# Side-chain swaps in a nanobody designed against a Serratia DUF1330 protein

The target is a DUF1330 domain-containing protein from Serratia: MTAYVIFIREKTLDQSEMDIYAEKITSTLPNVPIQMLSAYSRLEVFEGETPEGVVLFSFPTLEDAKVWYYSEAYQSVVKHRHAGATYRGFVVEGVT

The starting binder is a nanobody (VHH) of 112 residues: EVQLVESGGGLVQAGGSLRLSCVASGINIDDHGMAWYRQPPGNERDWVATITPQGTNYADSVKGRFTVSRDNAKNTLYLQMNSLEPEDTATYYCWDDMHLIWGQGTLVTVSS

Modelled complex:
């Protein structure tokens, strides 16, 4: 089943940490079966607070998403994203 | 082939202006976040400006002097840089949030 990862950027706290994350994130992607679906694209709020932006991407399976997220490569970089901005992040399994 | 190619860098005197271009190939850039970054010699890469469908945002150090824009018909991102200072000397990079790619960079040197 396709897995969908959603990162909701709520509030930037430290832009210099986000800069480090942006510089380093590309190194986590070689041989990762990630498909970007939306990246700070137009959004309309139906309910709740307006986020700064949303990133949506998919993997062929839930296990693929977890392998990437918990990989040494990503985990060495994710601390900069966590220091740089508050997010809500989760993965959901699709039906197909 | 998917790529971002920056151009328009060069040597300019303090107080001068330059316009940088980032031409995208094999992808569209008009429906998601794009950004300019810069890397001063011997330093880390710093965010300069972001453009999304919702608007633009700038680093404090460049507000009022730099303007990011895009021309969707030409699939090109621009950075208009006015009132340049020696501290603006850097290699400038285009970044695509959707495709997670960097351009090769274009060097801007601001002389006093």

The site considered here spans three kinds of target structure. Helices contribute Q15, D19, A22, E23, I25, T26 and L29, strands contribute M36 to A39 along with E52 and G53, and a loop contributes Y40 to L43. Residues are numbered sequentially along each chain, not by an antibody scheme.

All structures and binding outcomes are computational estimates, and none has been measured. Each candidate is made from, and compared with, the best design so far, called the template. The first template is the starting nanobody, which cannot be placed on the target with confidence.

## 1. Q54L and L100M

After Q54L in CDR2 and L100M in CDR3, predicted affinity for the target is reduced. One swap replaces a polar amide with a branched hydrocarbon, and the other makes a hydrophobic side chain longer and more flexible. Neither design has a reliable pose, and the loss cannot be divided between the swaps. Both are dropped.

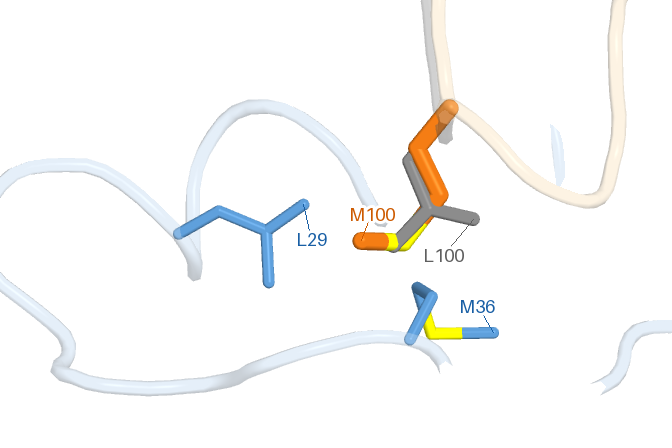
Binder swap L100M beside target L29 and M36, with the old side chain in gray, the new one in orange and the target's residues in blue. Dashes in these pictures mark polar contacts in a single prediction; the text follows the consensus of the predictions, so the two can differ.

## 2. H32M

Taken alone, the H32M variant is predicted to bind less tightly than the template. This CDR1 position gives up a ring capable of hydrogen bonding for a flexible, nonpolar chain. With the binding geometry uncertain before and after, no contact explains the result. H32 stays.

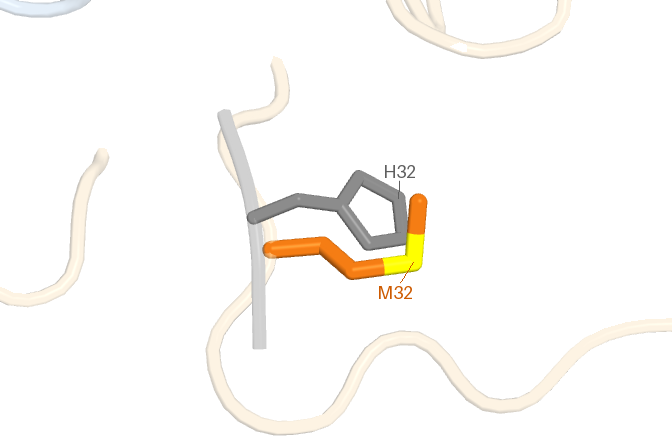
Binder swap H32M, with the old binder laid onto the new pose and no target residue near enough to draw.

## 3. G33Y

The G33Y mutant, also in CDR1, is computed to be affinity-reducing. Glycine takes up little room and permits unusual backbone angles, so a large aromatic ring may crowd or reshape the loop. This is an inference from chemistry alone, since neither design is placed reliably. The template keeps its glycine.

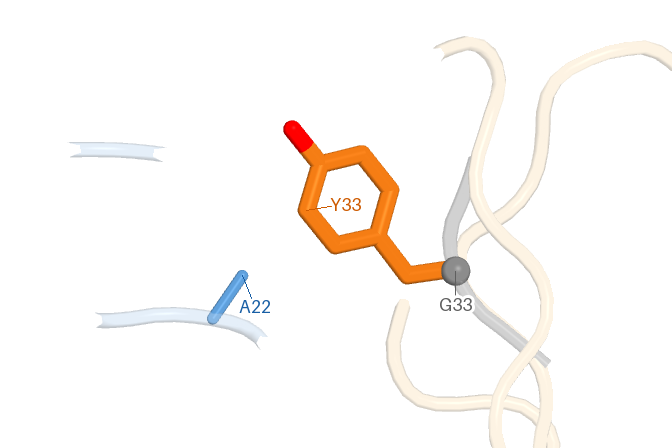
Binder swap G33Y near target A22, with the old binder laid onto the new pose.

## 4. Q54L

Modelled affinity after Q54L by itself is reduced. Exchanging this CDR2 amide for leucine is therefore unfavorable even without L100M, although the effect of that second swap remains unknown. The pose is still unresolved, and the template is unchanged.

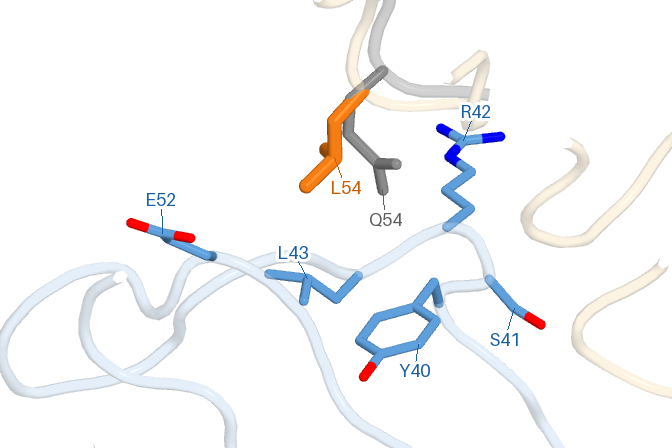
Binder swap Q54L with target Y40 to L43 and E52.

## 5. T52S

By prediction, the T52S variant may well bind less tightly than the template. Serine preserves the hydroxyl of this CDR2 threonine but lacks its methyl group, offering less surface for packing and less restraint on the backbone. There are no dependable contacts to show whether either matters, and the swap is set aside.

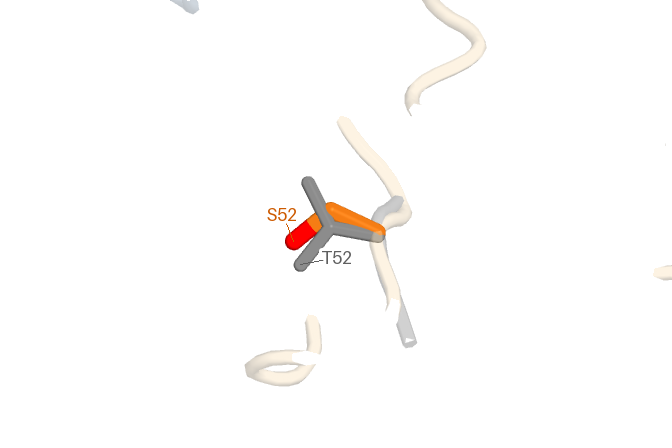
Binder swap T52S, with the old binder superposed on the new pose and no target residue within drawing range.

## 6. T52L

The T52L mutant is classed as affinity-reducing in the prediction. Leucine adds nonpolar bulk and removes the hydroxyl, and the complex remains poorly defined. Because a smaller polar residue and a larger hydrophobic one both fare worse, the position may prefer the compact, beta-branched shape of threonine, which is retained.

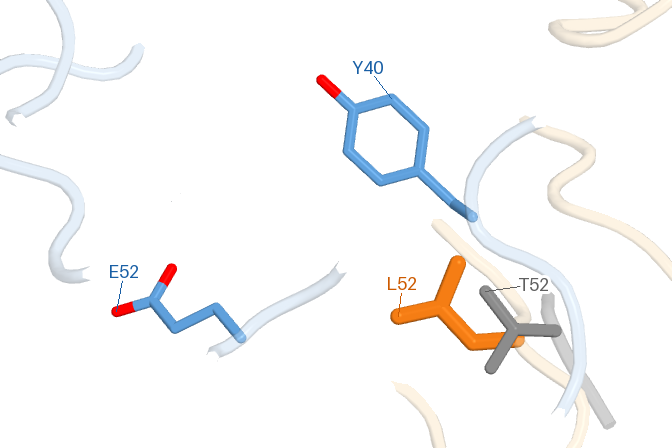
Binder swap T52L with target Y40 and E52.

## 7. L100G

After L100G, expected affinity for the target falls. The swap removes a hydrophobic side chain from CDR3 and probably loosens the loop. Either effect could be costly, but there is no trustworthy pose in which to tell them apart. L100 remains.

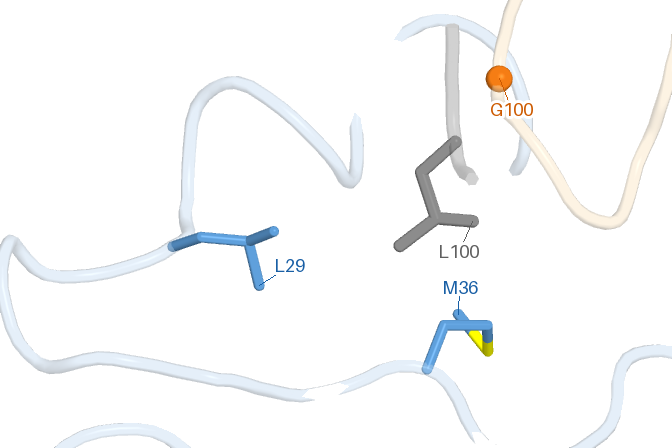
Binder swap L100G with target L29 and M36.

## 8. Q54M and W95V

Taken together, Q54M and W95V give a variant predicted to bind less tightly than the template. CDR2 loses a polar amide, while CDR3 trades a broad indole ring for a small branched side chain. Neither swap is tested alone and the binder's placement is uncertain, so the cause stays open. Neither is kept.

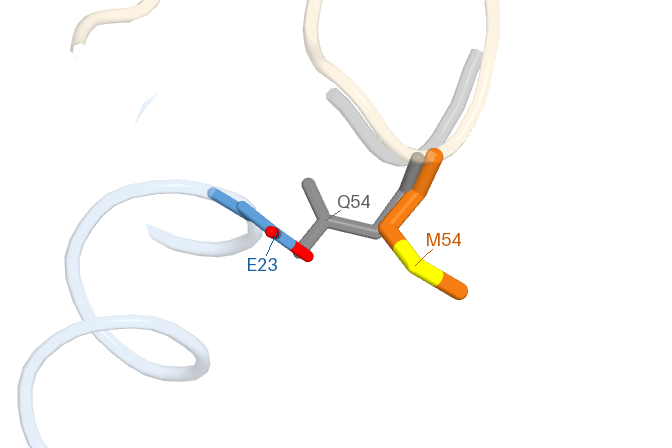
Binder swap Q54M near target E23, with the old binder laid onto the new pose.

## 9. M98K

For the M98K mutant, the computed classification is affinity-reducing. Lysine is long and flexible like methionine, but its charge is costly to bury. The result would fit a nonpolar environment for this CDR3 position, though neither model is certain enough to show one. The starting nanobody is still the template.

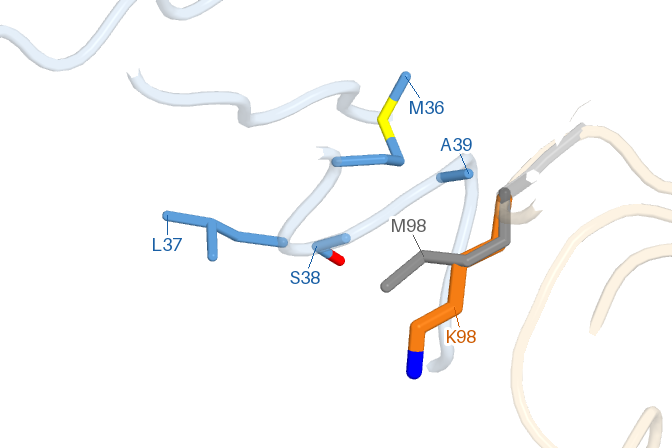
Binder swap M98K alongside target M36 to A39.

## 10. N57K

Predicted affinity for the target after N57K is improved. Unlike its template, this candidate adopts a credible pose, in which the new CDR2 lysine forms a salt bridge with target E52. Asparagine is short and neutral, whereas lysine has both the reach and the charge to pair with a carboxylate, and that pairing plausibly helps to orient the nanobody. N57K is carried forward.

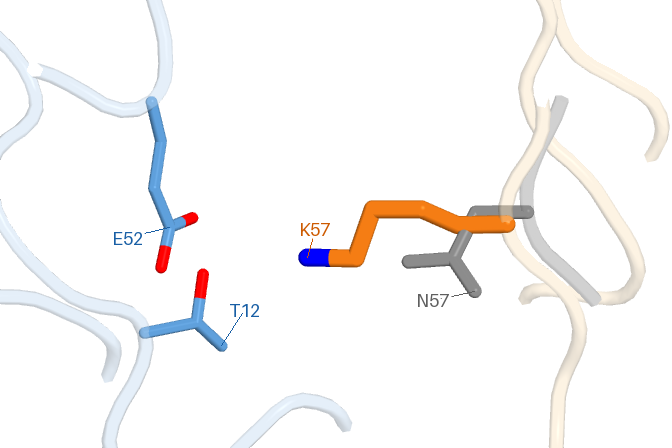
Binder swap N57K with target T12 and E52.

## 11. G33S

On its own, G33S gives a variant expected to bind about as tightly as the template. Binder G33 makes backbone-to-backbone hydrogen bonds with target A39 and Y40. Serine keeps the bond to A39 and rests against Y40 in place of bonding to it, an apparently even exchange. Together with G33Y, tested on the earlier template, this suggests room for only a small residue. G33 is retained.

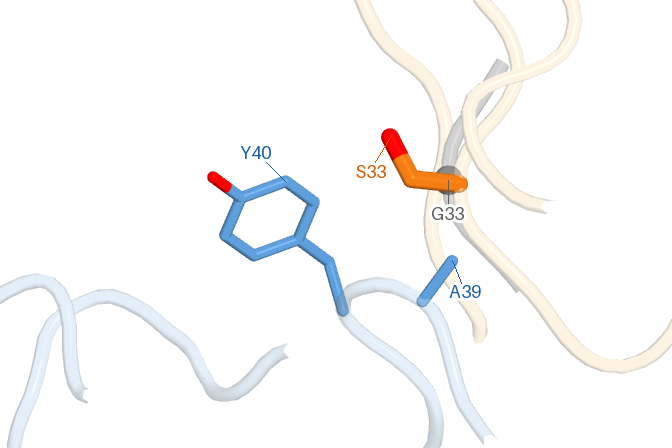
Binder swap G33S with target A39 and Y40.

## 12. Q54Y and M98F

The double mutant Q54Y and M98F is predicted to be strongly affinity-enhancing. In the template, binder Q54 hydrogen-bonds to the backbone of target S41. Y54 instead lies against target S41 and L43 and hydrogen-bonds to the backbone of E52, so one side chain supplies both packing and a polar link.

Binder F98 covers the same stretch of target strand as M98, from M36 to A39, and its flat, rigid ring may fit that largely nonpolar surface more closely. Since the swaps arrive together, neither can be given the credit alone. Both join K57 in the template.

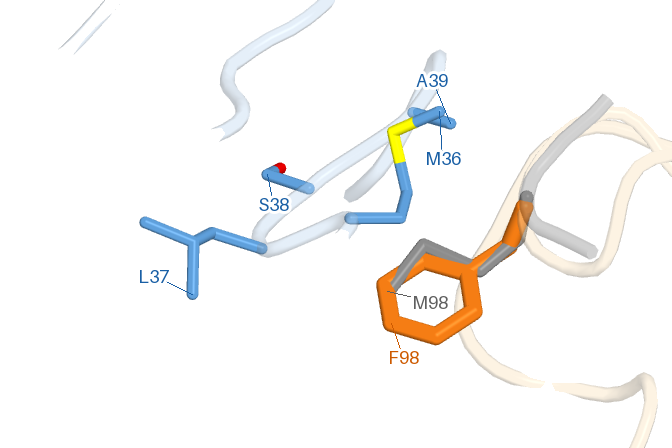
Binder swap M98F alongside target M36 to A39.

## 13. Y54V

Modelled affinity after Y54V is sharply reduced. Valine only grazes target R42 and L43, giving up the close packing against S41 and L43 and the hydrogen bond to the E52 backbone. It seems too short to span this region, and like the leucine and methionine tried earlier, it offers no good hydrogen-bonding group.

The framework contacts also change. Binder R45 loses its packing and salt bridge with target E23, and binder E44 comes near that same acidic residue, which may add to the penalty. Y54 stays.

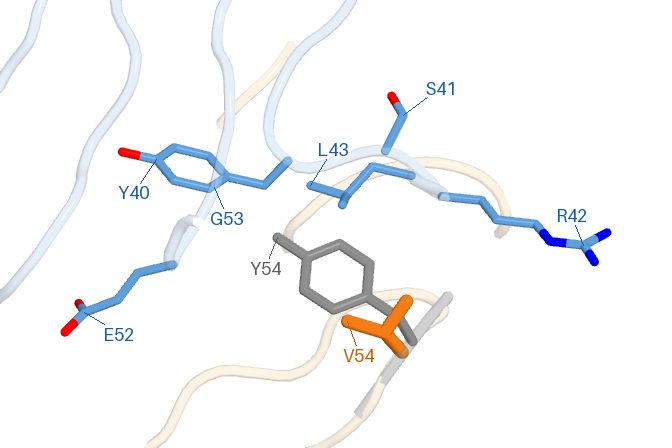
Binder swap Y54V with target Y40 to L43, E52 and G53.

## 14. W95F and L100F

The variant combining W95F and L100F is predicted to bind far less tightly than the template. Before the swaps, binder W95 sits against target T26, and binder L100 against target L29 and M36. Afterwards the nanobody can no longer be placed reliably. A smaller ring at 95 and a bulkier residue at 100 may spoil the fit of CDR3 against helix and strand, although either swap could be responsible. Both are discarded.

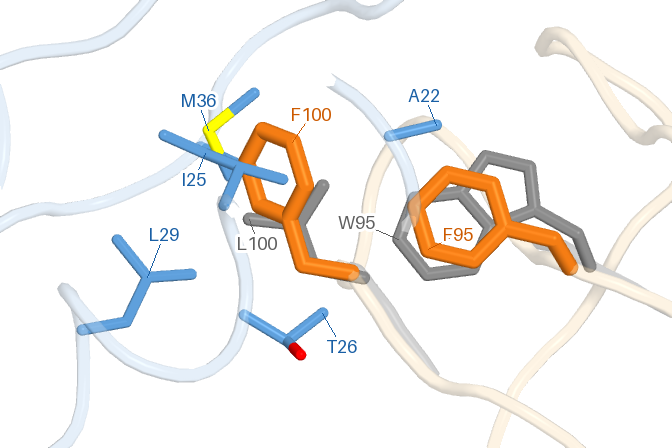
Binder swaps W95F and L100F with target A22, I25, T26, L29 and M36.

## 15. D31S and F98L

The D31S and F98L mutant is computed to be strongly affinity-reducing. In the template, the backbone of CDR1 residue D31 hydrogen-bonds to target S41, and binder F98 lies along target M36 to A39. The candidate has no well-defined pose. Serine could in principle preserve a backbone bond, which casts suspicion on the lost ring, but aspartate may also shape CDR1 and the effects are not separated. The template stands.

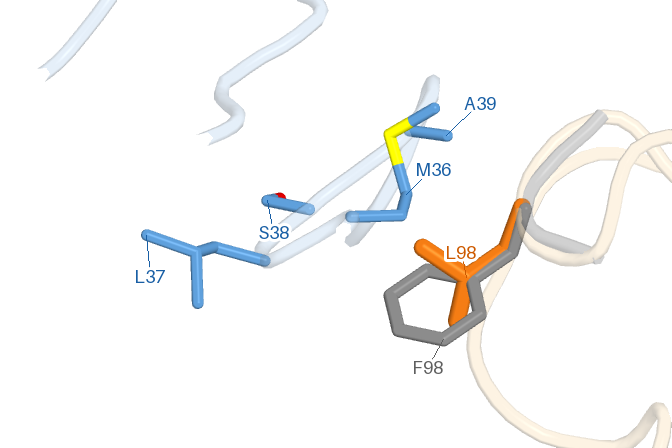
Binder swap F98L alongside target M36 to A39, with the variant laid onto the earlier design's pose.

## 16. D97Y

After D97Y, predicted affinity for the target is improved. Both the old and the new CDR3 residue contact target Y40, but tyrosine offers that ring an aromatic neighbor in place of a carboxylate that prefers water. Binder T52 now also meets Y40, so better enclosure of the ring is a plausible explanation.

Binder R45 loses its packing and salt bridge with target E23, as it does with Y54V. That pairing therefore appears dispensable, and is unlikely to explain the earlier loss by itself. D97Y is kept.

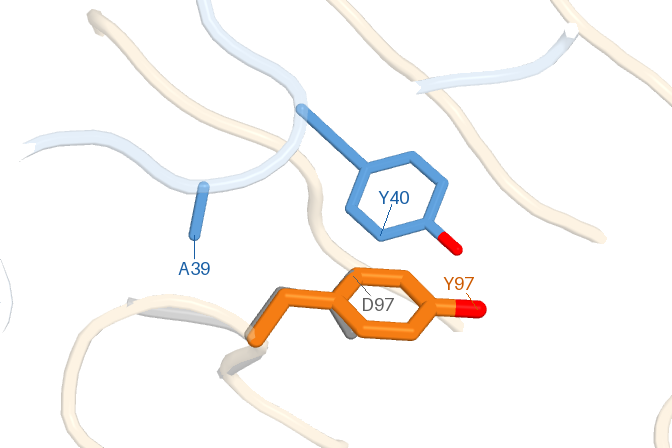
Binder swap D97Y with target A39 and Y40.

## The resulting design

The best design overall carries Q54Y, N57K, D97Y and M98F: EVQLVESGGGLVQAGGSLRLSCVASGINIDDHGMAWYRQPPGNERDWVATITPYGTKYADSVKGRFTVSRDNAKNTLYLQMNSLEPEDTATYYCWDYFHLIWGQGTLVTVSS

It is predicted to bind far better than the starting nanobody, and its interface is modelled with moderate confidence.

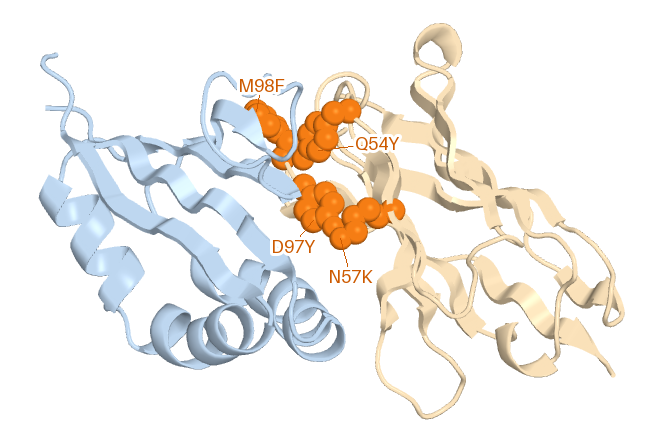
The whole final complex, with the target in pale blue, the binder in pale orange and the side chains that differ from the start as orange spheres.

## What this target asks of a binder

The predictions favor aromatic side chains along the target strand and loop from M36 to L43, supported by one complementary charge. Binder F98 covers the strand, Y97 and T52 meet target Y40, and P53 rests on target S41 and R42. Binder Y54 packs against the loop and reaches the backbone of target E52, whose carboxylate pairs with binder K57. K57 and Y97 each bring a predicted gain as single swaps, whereas Y54 and F98 do so as a pair.

The models also favor keeping several original residues. Binder D31 and G33 supply backbone hydrogen bonds, and position 33 does best with a small residue, glycine or serine. Binder W95 packs against target I25 and T26, and binder L100 against target L29 and M36. Framework Y37 and W47 contact the target helix around Q15, D19 and A22. Nearby, binder E44 and D46 lie close to the like charges of target E23 and D19, a possible weakness that remains untested.

The predictions argue against bulk at binder position 33, methionine at 32, serine or leucine at 52, aliphatic residues at 54, lysine at 98 and glycine at 100. With less certainty, because the evidence comes from paired swaps, they also disfavor shrinking W95 or F98 and replacing D31 or L100. Hydrophobicity alone does not appear to be enough: the favored side chains match the target surface in shape and reach, and carry a polar group where the target offers a partner.